# Mutating a minibinder against a UBC core domain

The target was a eukaryotic UBC core domain-containing protein: MRHWTGTIIGPPNTVHDGRIYTLKIYCDENYPNKPPQVRFETRVAMNGVSDTGVVDLQRFPLLASWNREDTMEKVLVVLRREMASPANRKLPQPQEGTIY

The starting binder was a 91-residue miniprotein: SLAERKREYNILKRFKNILKKIMKEEVKKAKKEKRKEIEEEFNEVFEIIDLLMEGVASGKIKFSALEPVFAYDTKGGESRKKLKNLLKKHQ

In silico complex, binder last:
């Protein structure tokens, strides 16, 4: 099991603006044929992220149809862009910088 | 505005500081023979972030055009390549 740490800066003009999120990304031997397991360490409220920070990649169309050419950067970019979606951009957030 | 660019500069500075903490954790976990390699990979990223910070502060780089994400990967750093390309594009 390989582990990576990911980091996202929250997009401007959203409730996430200026916040910095750390994520844990777990890959087994099936990566990149299968998607990684992704979990936020920094608390966030957004669609597709559970109450324990687990990311459900199936909730994100560009990640649900995983291709072996997809990268961890794409995962982070997709998550960041979803923070700015209408459903998420004004969603009340936990206290900045808290963790699960 | 100047106040807005200062805020954006400081966001990137906080991002760099978090990456420094991540580097220290990865170095501590790593085998001794890998530690220098990890530090060198992160230092390259820090140099890129420093240039982005200067560009944002001067107004030469639009902060909203950046997609600042980073995933540490000892096998070649996909985000490192993207950050380098972004910097080259804005030079």
């Amino acid at each position: 099991m390989r582990h990576w740490t990911g980091t996202i800066i929250g997009p401007p003009n959203t409730v996430h603006d200026g916040r910095i999120y750390t994520l844990k990304i777990y890959c087994d031997e099936n990566y990149p044929n299968k998607p990684p397991q992704v979990r936020f360490e920094t608390r966030v409220a957004m669609n597709g992220v559970s109450d324990t920070g687990v990311v459900d990649l199936q909730r994100f169309p560009l990640l649900a149809s995983w291709n072996r050419e997809d990268t961890m950067e794409k995962v982070l970019v997709v998550l960041r862009r979803e923070m700015a979606s209408p459903a998420n951009r004004k969603l009340p957030q936990p206290q900045e910088g808290t963790i699960y | 505005s100047l106040a807005e660019r200062k805020r954006e500069y400081n966001i990137l500075k906080r991002f760099k500081n978090i990456l420094k903490k991540i580097m220290k954790e990865e170095v501590k976990k790593a085998k001794k023979e890998k530690r220098k390699e990890i530090e060198e990979e992160f230092n390259e990223v820090f140099e890129i972030i420093d240039l982005l910070m200067e560009g944002v502060a001067s107004g030469k780089i639009k902060f909203s055009a950046l997609e600042p994400v980073f995933a540490y990967d000892t096998k070649g750093g996909e985000s490192r390549k993207k950050l380098k390309n972004l910097l080259k594009k804005h030079q």

The site combined target strands carrying Thr5, Thr7, Ile9 and Ile20 with a helical surface bearing Glu73, Leu76 and Arg80. The binder's first helix lay against the strands, while its third helix and a short strand paired with the target backbone.

All structures and binding outcomes were computational estimates, and none was measured. Each binder mutant was compared with the reference, the best design up to that point.

## Phe15→Leu

This mutation was predicted to impair binding. In the first helix, Phe15 had packed against target Thr7 and Ile9. Leucine reached only Thr7, suggesting that the broad ring was needed to span both.

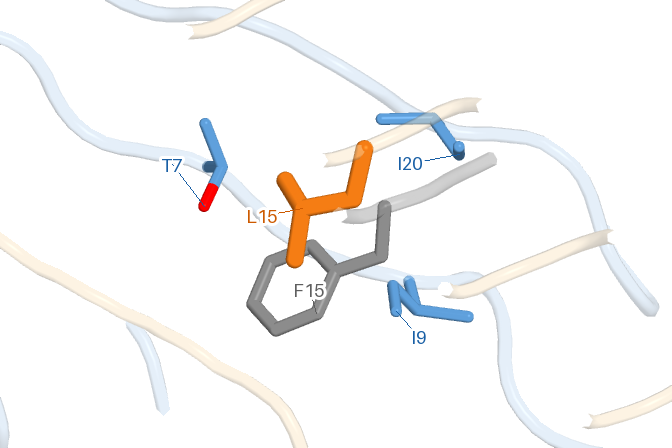
Phe15→Leu beside target Thr7, Ile9 and Ile20, with the old side chain gray, the new one orange and target residues blue. Throughout, dashed lines are the polar contacts of just the one model drawn; the text follows the consensus of the predictions, so the two can differ.

## Glu67→Phe and Lys75→Met

The double mutant was expected to be a much weaker binder. Glu67, in the third helix, had formed a salt bridge with target Arg81, while the loop residue Lys75 lay against the like-charged target Arg2. The mutant could not be placed reliably, and neither mutation could be blamed alone.

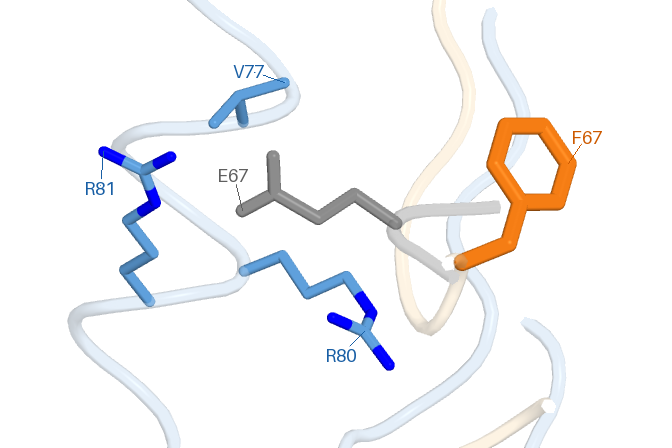
Glu67→Phe, overlaid on the reference pose, with target Val77, Arg80 and Arg81.

## Tyr72→Ile

Isoleucine in the binder's strand was predicted to weaken binding greatly. The backbone hydrogen bond to target Thr5 survived, although binder Phe15 lost target Ile9 and binder Phe63 gained it. These shifts did not readily explain so large an effect.

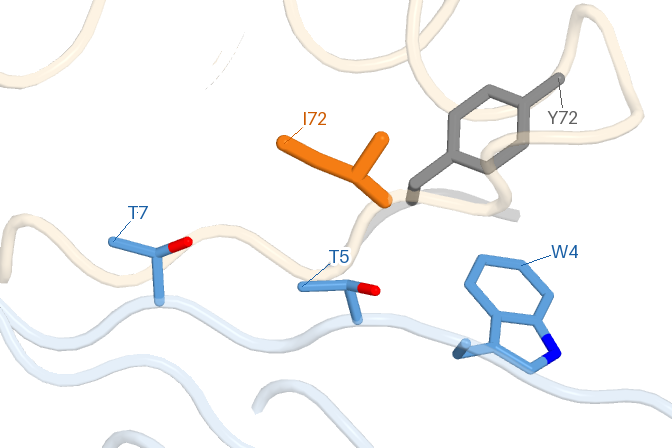
Tyr72→Ile with target Trp4, Thr5 and Thr7.

## Ser64→Trp and Pro68→Gly

Together, these third-helix mutations were expected to reduce affinity sharply. Ser64 had only grazed target Pro12, whereas Pro68 packed against target Ile9 and hydrogen-bonded to its backbone. No dependable pose emerged. Tryptophan's bulk, glycine's flexibility or both may have been responsible.

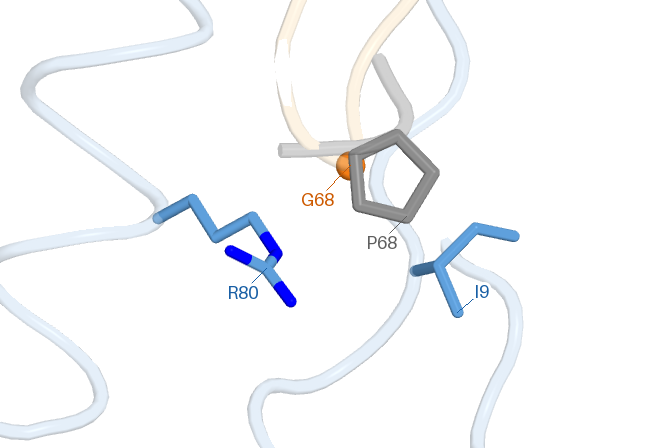
Pro68→Gly with target Ile9 and Arg80.

## Arg14→Lys

Predicted binding was essentially unchanged. Lysine preserved this first-helix position's salt bridge with target Glu96 and packing on Ile20, but lost the hydrogen bond to the target's Gly18 backbone. That bond was apparently dispensable, and arginine stayed in the reference.

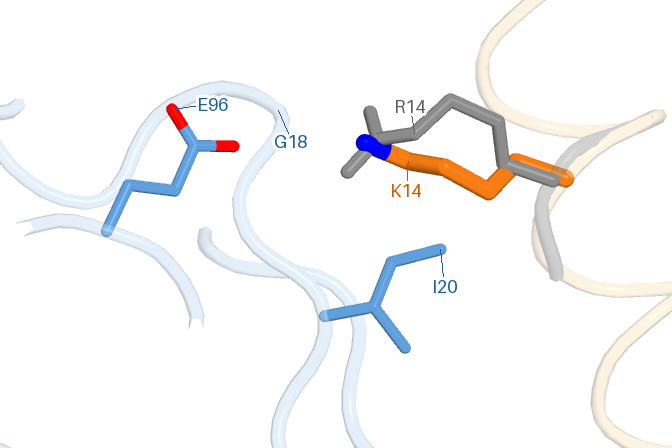
Arg14→Lys with target Gly18, Ile20 and Glu96.

## Leu66→Ile

This mutant was predicted to bind more weakly. Either side chain merely brushed target Arg80, but binder Tyr72 lost its backbone bond to target Thr5, and binder Asp73 left target Trp4. Branching close to the backbone may have disturbed the third helix and the strand beyond it.

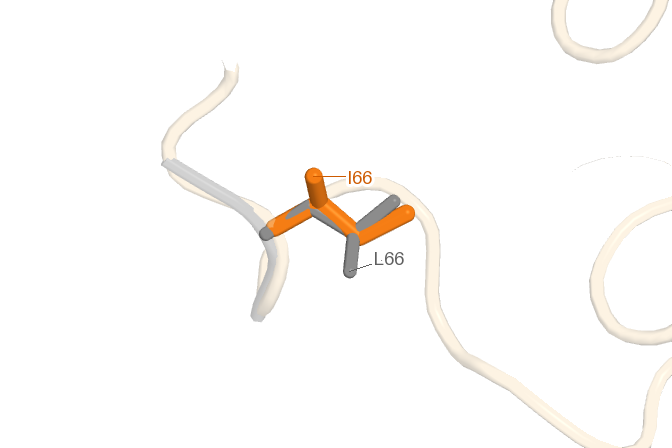
Leu66→Ile, with no target residue near enough to draw.

## Phe15→Val

Valine was expected to reduce affinity. It packed against target Ile9 and Ile20 but gave up Thr7. As with leucine, binder Ile11 also lost target Gly18, so the smaller side chain seemed to alter how the helix sat.

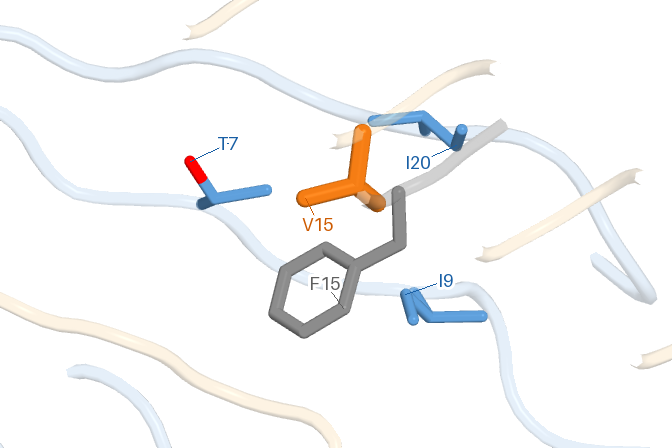
Phe15→Val with target Thr7, Ile9 and Ile20.

## Ile18→Thr

This first-helix mutation was predicted to improve binding, and the mutant became the reference. Threonine packed against target Ile20 just as isoleucine had. A smaller, more polar side chain may have suited the spot, but the contacts revealed no cause.

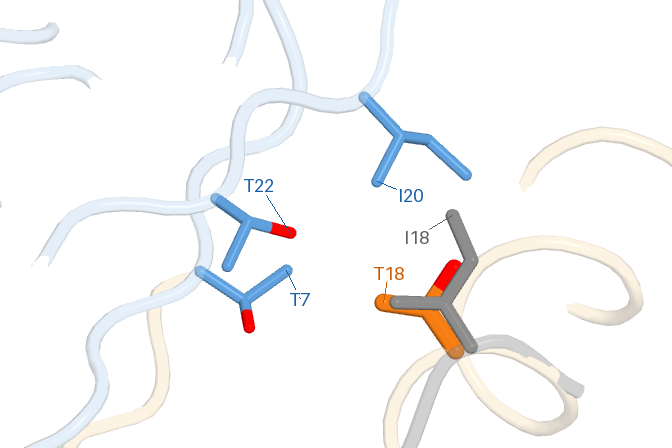
Ile18→Thr with target Thr7, Ile20 and Thr22.

## Phe15→Leu in the Thr18 background

Leucine was again predicted to weaken binding. This time it kept target Ile9 and lost Thr7. Neither aliphatic replacement had reached both at once, as phenylalanine did.

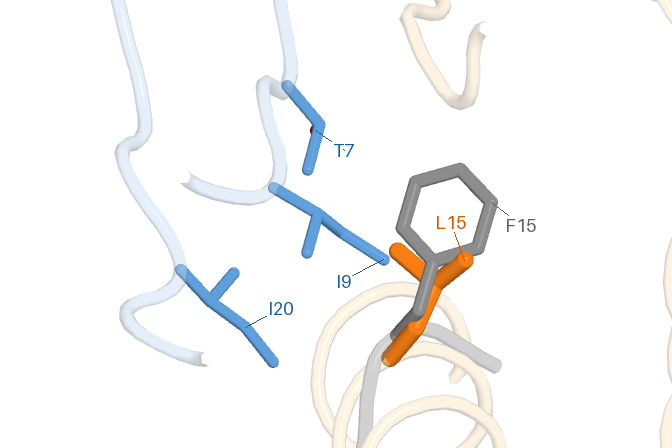
Phe15→Leu with target Thr7, Ile9 and Ile20.

## Val69→Leu and Asp73→Asn

This mutant was predicted to bind far more tightly and became the new reference. In the third helix, Val69 had packed against target Ile8, Leu76 and Val77, yet Leu69 made no persistent contact. In the strand, Asp73 had packed against target Trp4, whereas the neutral Asn73 only skimmed it and nearby residues.

The binder had shifted. Its Phe70 exchanged a backbone bond with target Thr7 for one with Ile9, displacing binder Pro68. Binder Glu25 and Glu67 gained salt bridges with target Lys24 and Arg80, respectively. The benefit probably came from this new alignment, though the two mutations' roles could not be separated.

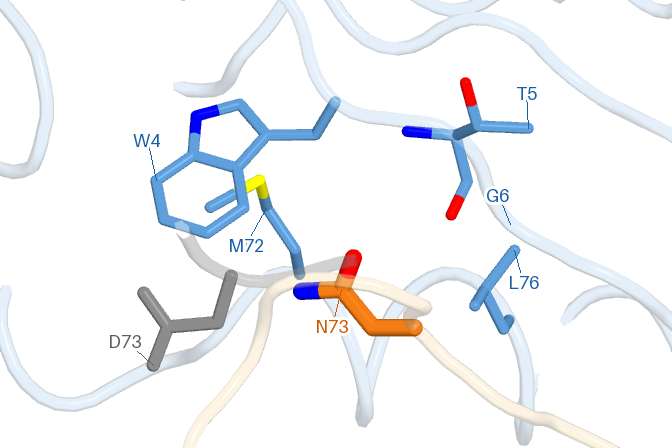
Asp73→Asn, with the old binder overlaid on the new pose, beside target Trp4, Thr5, Gly6, Met72 and Leu76.

## Glu78→Leu and Lys82→Glu

These fourth-helix mutations were predicted to impair binding severely. Glu78 had packed against target Glu73 despite their like charges, and Lys82 had formed a salt bridge with it. Neither replacement held a target contact. Reversing the lysine's charge was a plausible cause, but the lost packing may also have mattered.

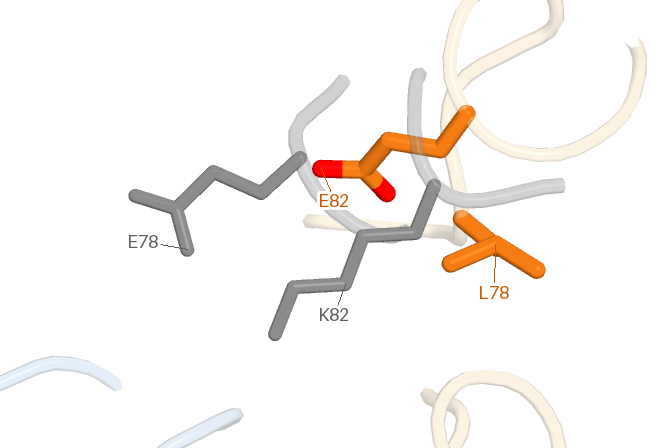
Glu78→Leu and Lys82→Glu, with the old binder overlaid on the new pose and no target residue within drawing range.

## Lys82→Phe

The mutant was expected to be a weaker binder. Phenylalanine lost the salt bridge and found no lasting partner. New hydrogen bonds from binder Asn73 and Gly77 to target Glu73 apparently failed to compensate, supporting a role for positive charge here.

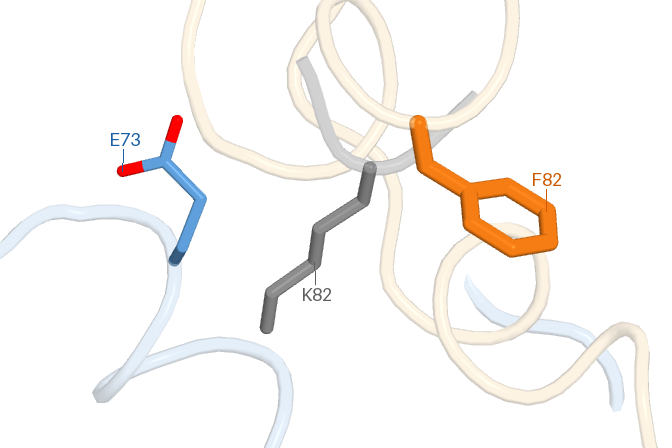
Lys82→Phe with target Glu73.

## Phe70→Leu and Ser79→Glu

A large loss of affinity was predicted. Leu70, in the third helix, still packed against target Ile9 but lost both the backbone bond to it and phenylalanine's packing on target Arg80. In the fourth helix, Ser79 had scarcely touched target Glu73, and Glu79 put a like charge beside it. Either mutation could have contributed.

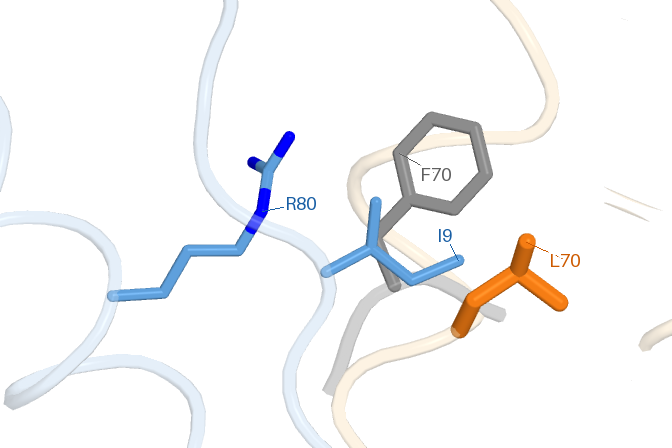
Phe70→Leu with target Ile9 and Arg80.

## Leu52→Phe and Phe70→Tyr

This pair was predicted to weaken binding. Position 52, in the second helix, had no stable target contact before or after. Tyr70 retained the backbone bond and Arg80 packing but no longer packed against target Ile9. Binder Phe15 also lost target Thr7, and binder Glu67 lost its salt bridge. The added hydroxyl may have fitted poorly, although Phe52 could have acted through the fold.

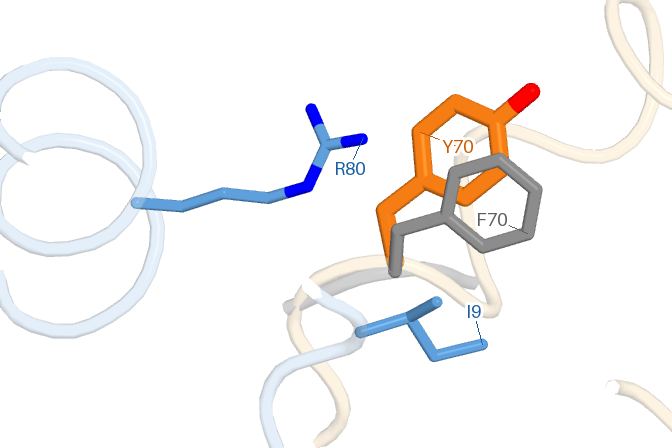
Phe70→Tyr with target Ile9 and Arg80.

## Glu67→Tyr

Tyrosine was expected to reduce affinity greatly. It packed against target Arg80 in place of glutamate's salt bridge, implying that an aromatic ring was a poor substitute for the complementary charge.

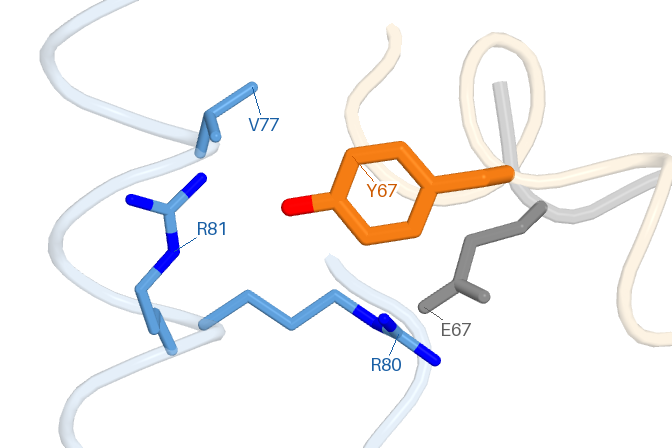
Glu67→Tyr with target Val77, Arg80 and Arg81.

## Ala71→Glu

This strand mutation was predicted to impair binding. Glutamate kept alanine's packing against target Leu76 and Val77 and added packing and a salt bridge with Arg80. The cost of placing a larger, charged group against a hydrophobic patch probably outweighed those gains.

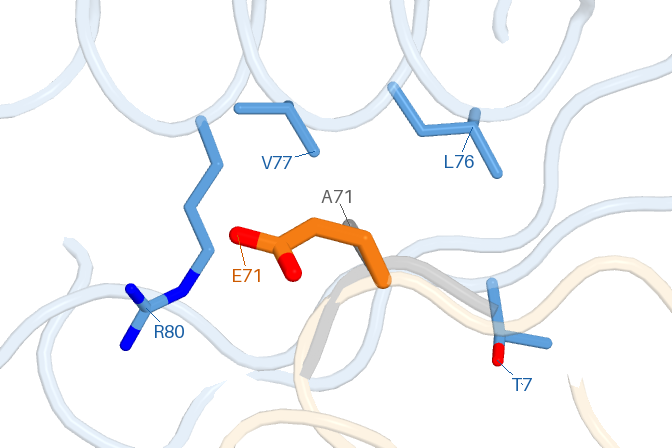
Ala71→Glu with target Thr7, Leu76, Val77 and Arg80.

## The final design

The best design carried Ile18→Thr, Val69→Leu and Asp73→Asn: SLAERKREYNILKRFKNTLKKIMKEEVKKAKKEKRKEIEEEFNEVFEIIDLLMEGVASGKIKFSALEPLFAYNTKGGESRKKLKNLLKKHQ

It was predicted to bind much more tightly than the starting design, with a confidently modelled interface.

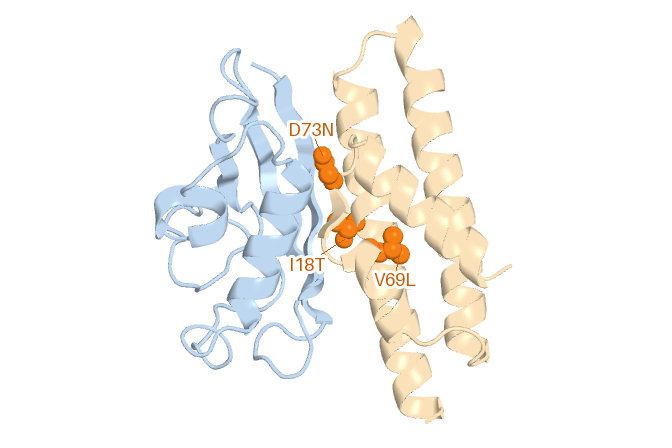
The final complex, with the target pale blue, the binder pale orange and the mutated side chains as orange spheres.

## What the target favored

The predictions favored backbone pairing along the target's strand, with binder Phe70, Tyr72 and Thr74 bonded to target Ile9, Thr7 and Thr5, respectively. This alignment accompanied Leu69 and Asn73 in the binder. Around it, the preferred binder residues were phenylalanine at 15 to span target Thr7 and Ile9, phenylalanine at 70 against target Ile9 and Arg80, threonine at 18 against target Ile20, and a small alanine at 71 against target Leu76 and Val77.

Complementary charges were favored at binder Glu67, facing target Arg80, and binder Lys82, facing target Glu73. Either arginine or lysine served at binder position 14, opposite target Glu96. The predictions argued against shrinking Phe15, putting isoleucine at binder positions 66 or 72, trading the salt bridges at 67 and 82 for aromatic rings, or pressing a charge against the target's hydrophobic patch.